# Redesigning a minibinder against an ABC transporter ATP-binding protein from Acholeplasmataceae

Target sequence: MLKIKNLTKRYYGSNVDAVKNVSLELHKGEIFGLLGLNGSGKTTTFKAITGIHPFDEGEIIINGYNLKDNPIEAKMELAYIPDNHATFEELTGIEYINFMADMYKVSVRDRIERVAKLEKLLAMSEHLNKQIKTYSHGMKQKIAIMGGIIHYPNIWILDEPLVGLDPISMEEIKSFILDYAKGGKTVIFSSHILSIVEELCDRVAIIDHGEIKGTYQVDDSINLNKIFQDLVKR

Starting binder: MEALERLFRILRRGMSPEQVRVLDELIDGSDDPQALFDFALDLARAIIASPTGRIDDEEFENAIREFRRRR

Backbone model:
């Protein structure tokens, strides 16, 4: 579903690679965690995968589309939900969703049908006609998700999606992610919070200083805290 | 046509005055609506991903590079 081969990204003017030789392969219907401290390369990796940032070396295959050769087809298979929602706050929730739908060329009929479903699943039905600037952090996260997936992509990329949420919003978004993956969509999210990864993910990769330090199955026997400390210390 | 104008009006809110000037020149020089929609998508994704709510220069230049490849 998503294949990343030897991804390397150097920031302009730097002699140090921001992301170096990152290889990951995600399977259909999988929830995959990218675990690392802030500054470890999580956001840089996601921006490269989505084509927001250029990258220097490697290959990215998104649902069979090479990002370099078929960039539009590849990008149509993705949602990217960043950890920051600083933009377009003067729009109402529905105006934001329609803006995203316009860019992804979602028909009026399809977007009406999809909004009706998504607003119910995320408990946003009573809020879409209000300006985003009035939303709680949890509501801003939900509208970002709704806008990001209005085109029904196969691959969902979320940067720190559960940080700072109230308990009700957290459970709603967790349940939404689990249902989406059960439906066969592929989810990767970044986190620096081990318990969230242990709860939600099928597999996890640990990233430190721009490099993947290991990839693990997340089962009942894993001690992710010990693995993380052993790999990212020093 | 009208959808493109609305999209770019919204997108300019995430840009510096210098970036807007460059954007306007590129839009005026294009007669390909599909390429302009694809350009709007690249710009929107970069603005949405910005911690400041404004597209940075590297991401803006990348979107321009992609736009020029499609023409």

All structures and binding effects described here come from computational prediction, not from laboratory measurement.

## Leu11→Met/Glu66→Ile

Binder Leu11, in helix 1, rests against target Phe99, while Glu66, in helix 4, grazes target Pro71 and Lys75. With these substitutions, the binder is expected to bind about as tightly, so the starting design remains the current lead.

Methionine keeps the Phe99 contact, and Ile66 stays peripheral. Binder Asn62 loses its hydrogen bonds to the target backbone, apparently at little cost.

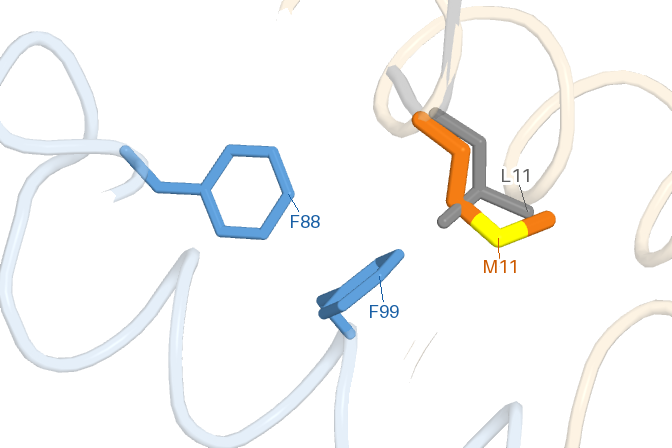
Leu11→Met beside target Phe88 and Phe99, with the old side chain gray, the new one orange and target residues blue. The close-ups each come from a single predicted structure, whose polar contacts are dashed; the discussion ignores those that don't recur across predictions.

## Leu41→Asp/Thr52→Ile

Binder Leu41, in helix 3, packs against target Tyr104, and the loop residue Thr52 brushes target Asn84. The target is predicted to find this variant a far looser partner, and it is set aside.

No reliable bound arrangement emerges. Placing a carboxylate at a nonpolar contact is a plausible cause, although the loop substitution may contribute.

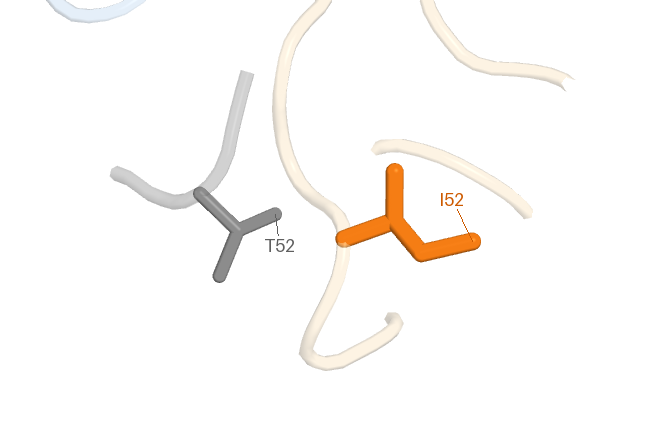
Thr52→Ile, with the variant laid onto the earlier pose and no target residue near enough to draw.

## Ala44→Ile/Asn62→Met

Binder Ala44, in helix 3, sits against target Phe99 and Met103. Asn62, in helix 4, touches target Pro54 and hydrogen-bonds to the backbone of Gly51 and Ile52. This variant should, by prediction, bind less avidly than the current lead, which stands.

Ile44 additionally reaches target Phe88, while Met62 trades the hydrogen bonds for packing on target His53 and Pro54. Binder Leu7 and Leu11 each lose a contact. Since the same hydrogen bonds vanished harmlessly before, crowding by the branched isoleucine is the likelier explanation.

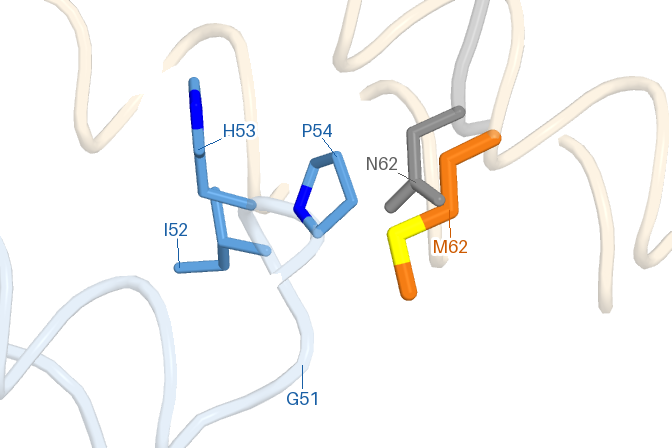
Asn62→Met beside target Gly51, Ile52, His53 and Pro54.

## Glu58→Ser/Arg69→Pro

In binder helix 4, Glu58 forms a salt bridge with target Lys9 and touches Pro54, while Arg69 hydrogen-bonds to the backbone of target Lys68. With this pair, the binder is expected to bind much less tightly, and neither substitution is kept.

The complex cannot be modelled with confidence. Serine cannot form the salt bridge, and proline lacks the amide hydrogen that a helix uses, so either could be responsible.

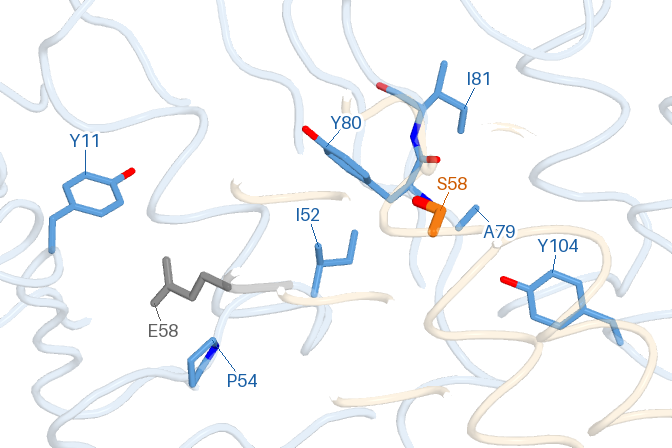
Glu58→Ser, laid onto the earlier pose, near target Tyr11, Ile52, Pro54 and Tyr80.

## Ile48→Leu/Pro51→Asp

Binder Ile48, in helix 3, nestles among target Pro82, Phe88, Tyr96 and Met100. The backbone of loop residue Pro51 hydrogen-bonds to target Asn84. If these substitutions are introduced, the target is predicted to find an essentially unchanged partner, so the current lead stays.

Leu48 retains all but the Pro82 contact, and Asp51 preserves the hydrogen bond. Similar nonpolar bulk probably suffices at position 48, and a backbone bond need not depend on the side chain.

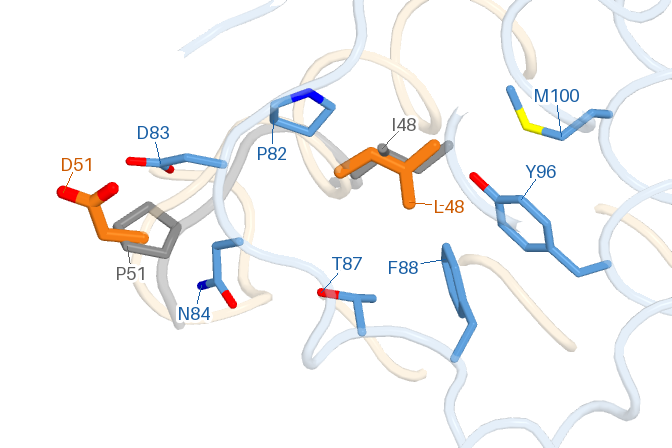
Ile48→Leu/Pro51→Asp among target Pro82, Asn84, Phe88, Tyr96 and Met100.

## Ala46→Lys/Glu66→Tyr

Binder Ala46, in helix 3, only skims target Ile52, and Glu66 lies at the fringe near target Pro71 and Lys75. The modelled variant binds far less avidly than the current lead and is dropped.

The binder docks differently, with Lys46 against target Phe88, Tyr96, Met100 and Met103, and Tyr66 making no lasting contact. The larger side chains may not fit the original arrangement, and the new one puts a charge on a hydrophobic patch.

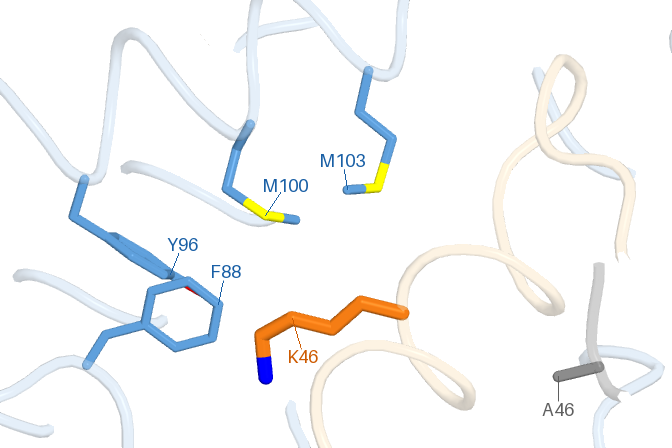
Ala46→Lys, with the old binder laid onto the new pose, beside target Phe88, Tyr96, Met100 and Met103.

## Glu59→Asp/Arg69→Trp

Binder Glu59, in helix 4, pairs with target Lys47, packs against Ile52 and His53, and hydrogen-bonds to His53. Arg69 bonds to the backbone of target Lys68. With these substitutions, the binder is expected to bind roughly as tightly, leaving the current lead in place.

The shorter Asp59 keeps only the His53 hydrogen bond, and Trp69 has no stable contact. Arginine thus seems dispensable here, which suggests that Glu58→Ser/Arg69→Pro suffers from the proline or the loss of Glu58.

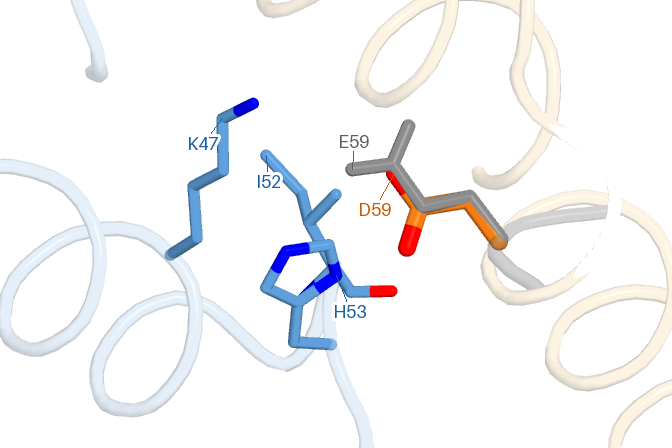
Glu59→Asp beside target Lys47, Ile52 and His53.

## Ile10→Thr/Arg45→Phe

Binder Ile10, in helix 1, contacts target Phe88 and Phe99. Arg45, in helix 3, lies against target Thr50, Ile52 and the like-charged Lys75, and hydrogen-bonds to the Thr50 backbone. The target is predicted to find this variant a tighter partner, and it becomes the current lead.

Thr10 keeps both aromatic contacts. Phe45 gives up the hydrogen bond but retains the packing and adds target Tyr104, while binder Leu41 shifts from Tyr104 toward target Ile72. Relieving charge repulsion and filling a largely nonpolar site would explain the gain, though Thr10 may share the credit.

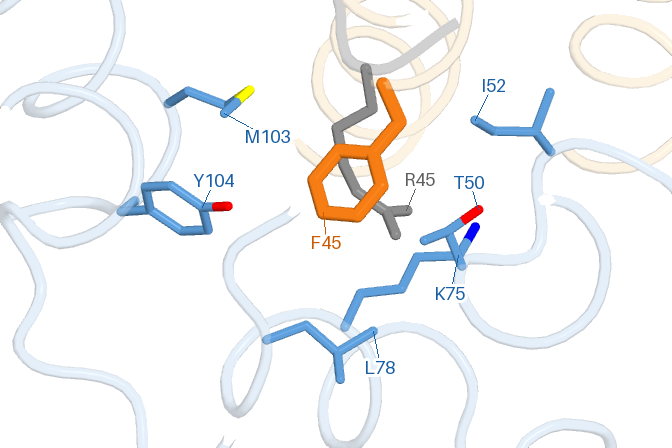
Arg45→Phe among target Thr50, Ile52, Lys75, Met103 and Tyr104.

## Arg13→Thr/Ala49→Gly

Binder Arg13, in helix 1, leans on target Phe88 and Leu91, and Ala49, in helix 3, touches target Tyr80. This variant should, by prediction, bind about as avidly as the current lead, and is not adopted.

Thr13 only grazes Phe88, while Gly49 exchanges the Tyr80 contact for a backbone hydrogen bond to target Lys47. The lost packing may be minor, or offset by that bond.

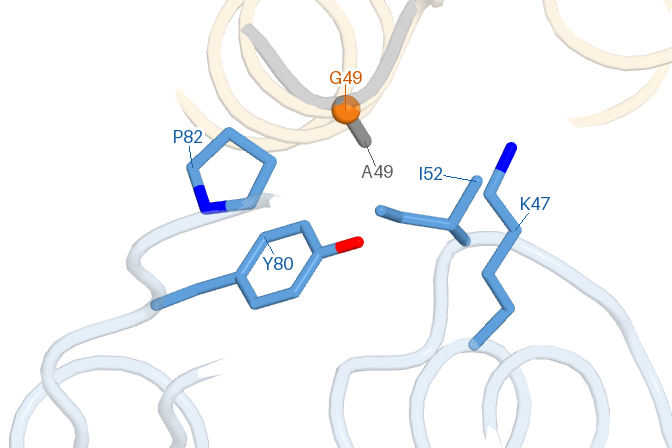
Ala49→Gly near target Lys47, Ile52, Tyr80 and Pro82.

## Phe37→Tyr/Ala49→Gly

In binder helix 3, Phe37 packs against target Lys105 and Ala49 against target Tyr80. With this pair, the binder is expected to bind about as tightly, and the current lead is retained.

Tyr37 keeps Lys105, touches target Met103 and hydrogen-bonds to its backbone. Gly49 again bonds to target Lys47. New hydrogen bonds may bring little net benefit because they replace bonds to water.

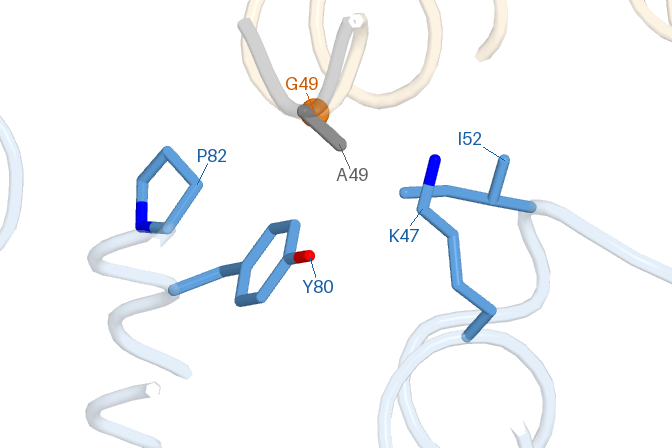
Ala49→Gly, from the Tyr37 variant, near target Lys47, Ile52, Tyr80 and Pro82.

## Arg13→Lys/Glu59→His

Binder Arg13 contacts target Phe88 and Leu91, while Glu59 bridges to target Lys47 and lies against Ile52 and His53. If these substitutions are made, the target is predicted to find a largely unchanged partner, so neither is carried forward.

Lys13 preserves the packing and also touches target Glu90. His59 keeps its predecessor's contacts except for the salt bridge, which again appears to matter little.

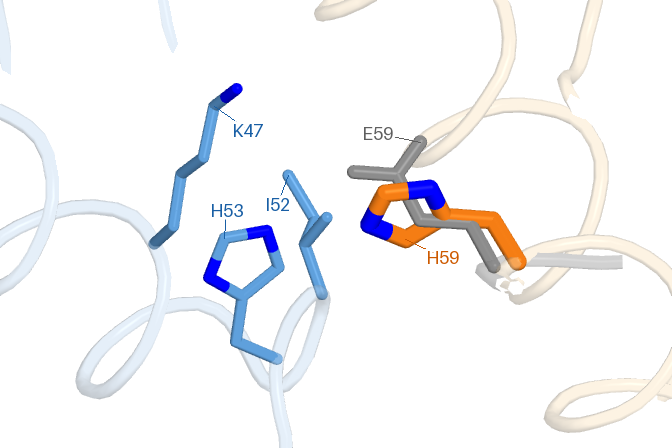
Glu59→His beside target Lys47, Ile52 and His53.

## Leu7→Ala/Thr10→Ile

In binder helix 1, Leu7 spans target Phe99, Asp102 and Met103, and Thr10 meets target Phe88 and Phe99. The modelled variant binds less avidly than the current lead, which is kept.

Ala7 reaches only Met103, whereas Ile10 touches the same rings as threonine. Lost packing at position 7 is the likely cost, although restoring isoleucine could also undo part of the earlier gain.

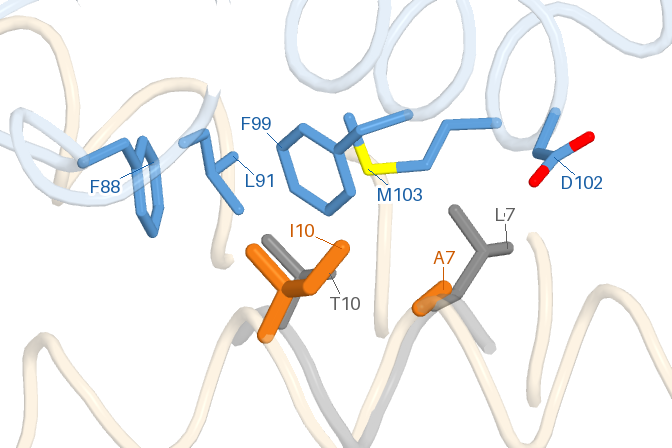
Leu7→Ala/Thr10→Ile beside target Phe88, Phe99, Asp102 and Met103.

## Leu41→Val/Ile55→Met

Binder Leu41 now lies against target Ile72, Lys75 and Met103, while the loop residue Ile55 makes no consistent target contact. With these substitutions, the binder is expected to bind more tightly, and the variant becomes the current lead.

Val41 keeps Ile72 and Met103. Binder Ala3, Ala44 and Phe45 gain contacts with target Asp102, Phe99 and Met103, respectively, though a few others lapse. A smaller side chain that remains nonpolar, unlike aspartate, may let helix 3 settle better. Met55 also lacks a steady contact, but could act indirectly.

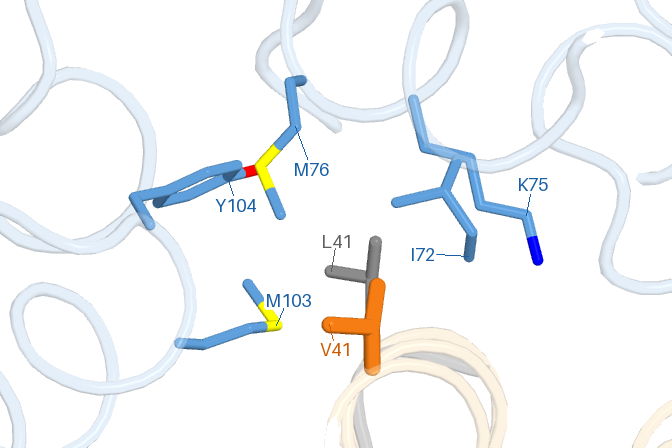
Leu41→Val near target Ile72, Lys75, Met76, Met103 and Tyr104.

## Gln34→Asp/Glu59→Asp

Binder Gln34, in helix 3, now only brushes target Lys105, and Glu59 still engages target Lys47, Ile52 and His53. The target is predicted to find this variant much the same partner, so the current lead holds.

Asp34 forms no lasting contact, despite a charge complementary to lysine, and Asp59 again keeps only its His53 hydrogen bond. Both positions seem permissive.

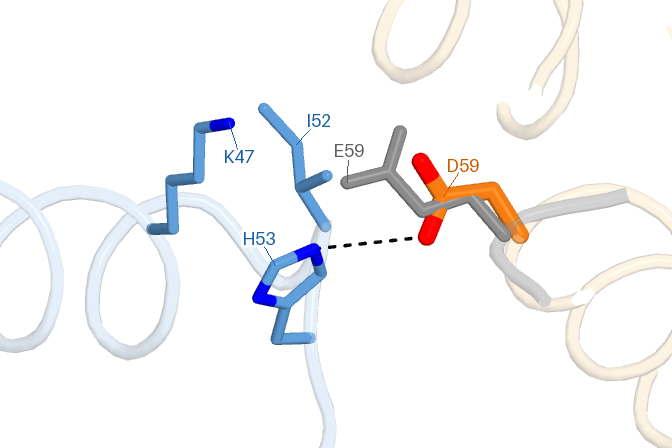
Glu59→Asp, from the Asp34 variant, beside target Lys47, Ile52 and His53.

## Leu7→Thr/Gly14→Lys

In binder helix 1, Leu7 covers target Phe99, Asp102 and Met103, and Gly14 grazes target Phe88. This variant should, by prediction, bind less avidly than the current lead, and is not kept.

Thr7 makes only glancing contact with Phe99 and Asp102. Lys14 packs on Phe88, and both it and binder Arg13 form salt bridges with target Glu90. Together with the Ala7 variant, this suggests that position 7 needs hydrophobic bulk, for which extra charge pairs do not compensate.

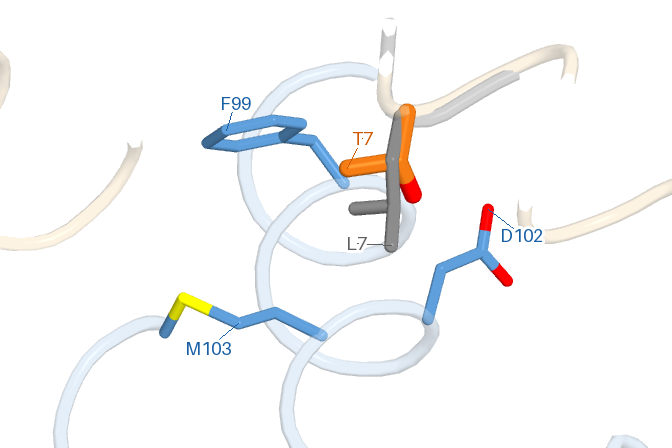
Leu7→Thr beside target Phe99, Asp102 and Met103.

## Ile10→Thr/Leu41→Val/Arg45→Phe/Ile55→Met

The best design overall carries these substitutions. It is predicted to bind far more tightly than the starting binder, with a confidently modelled interface.

Final binder: MEALERLFRTLRRGMSPEQVRVLDELIDGSDDPQALFDFAVDLAFAIIASPTGRMDDEEFENAIREFRRRR

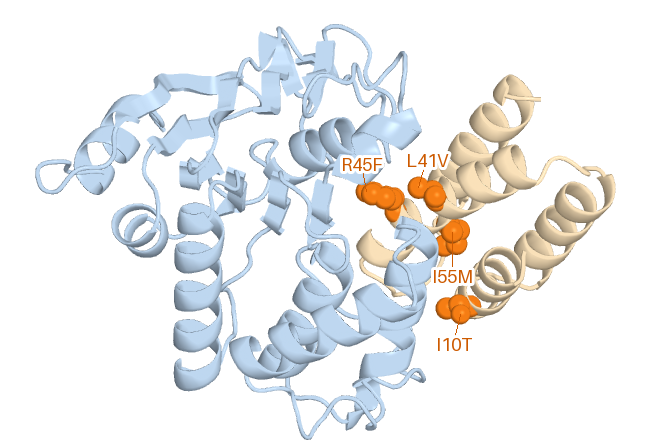
The final complex, with the target pale blue, the binder pale orange and the substituted side chains as orange spheres.

## What the target wants from a binder

The predictions favor nonpolar packing from helices 1 and 3 onto target Phe88, Phe99, Met100 and Met103. On the binder, this means a leucine-sized residue at position 7, leucine or methionine at 11, a small alanine at 44, and isoleucine or leucine at 48. The best design adds an aromatic ring at 45, among target Thr50, Ile52, Lys75, Met103 and Tyr104, and a compact valine at 41, against target Ile72 and Met103. Threonine suffices at 10. Because substitutions come in pairs, these individual preferences remain inferences.

Binder Arg6 and Asp42 form salt bridges with target Asp102 and Lys75, but neither is varied. Binder positions 13, 34, 49 and 59 tolerate the replacements tried, and added polar contacts bring no clear predicted gain.

The predictions argue against shrinking binder Leu7, enlarging Ala44, placing a charge at 41 or keeping a positive residue at 45 beside target Lys75. Lysine at 46 and proline in helix 4 also warrant caution, since each belongs to a variant in which the modelled binding mode changes or is lost.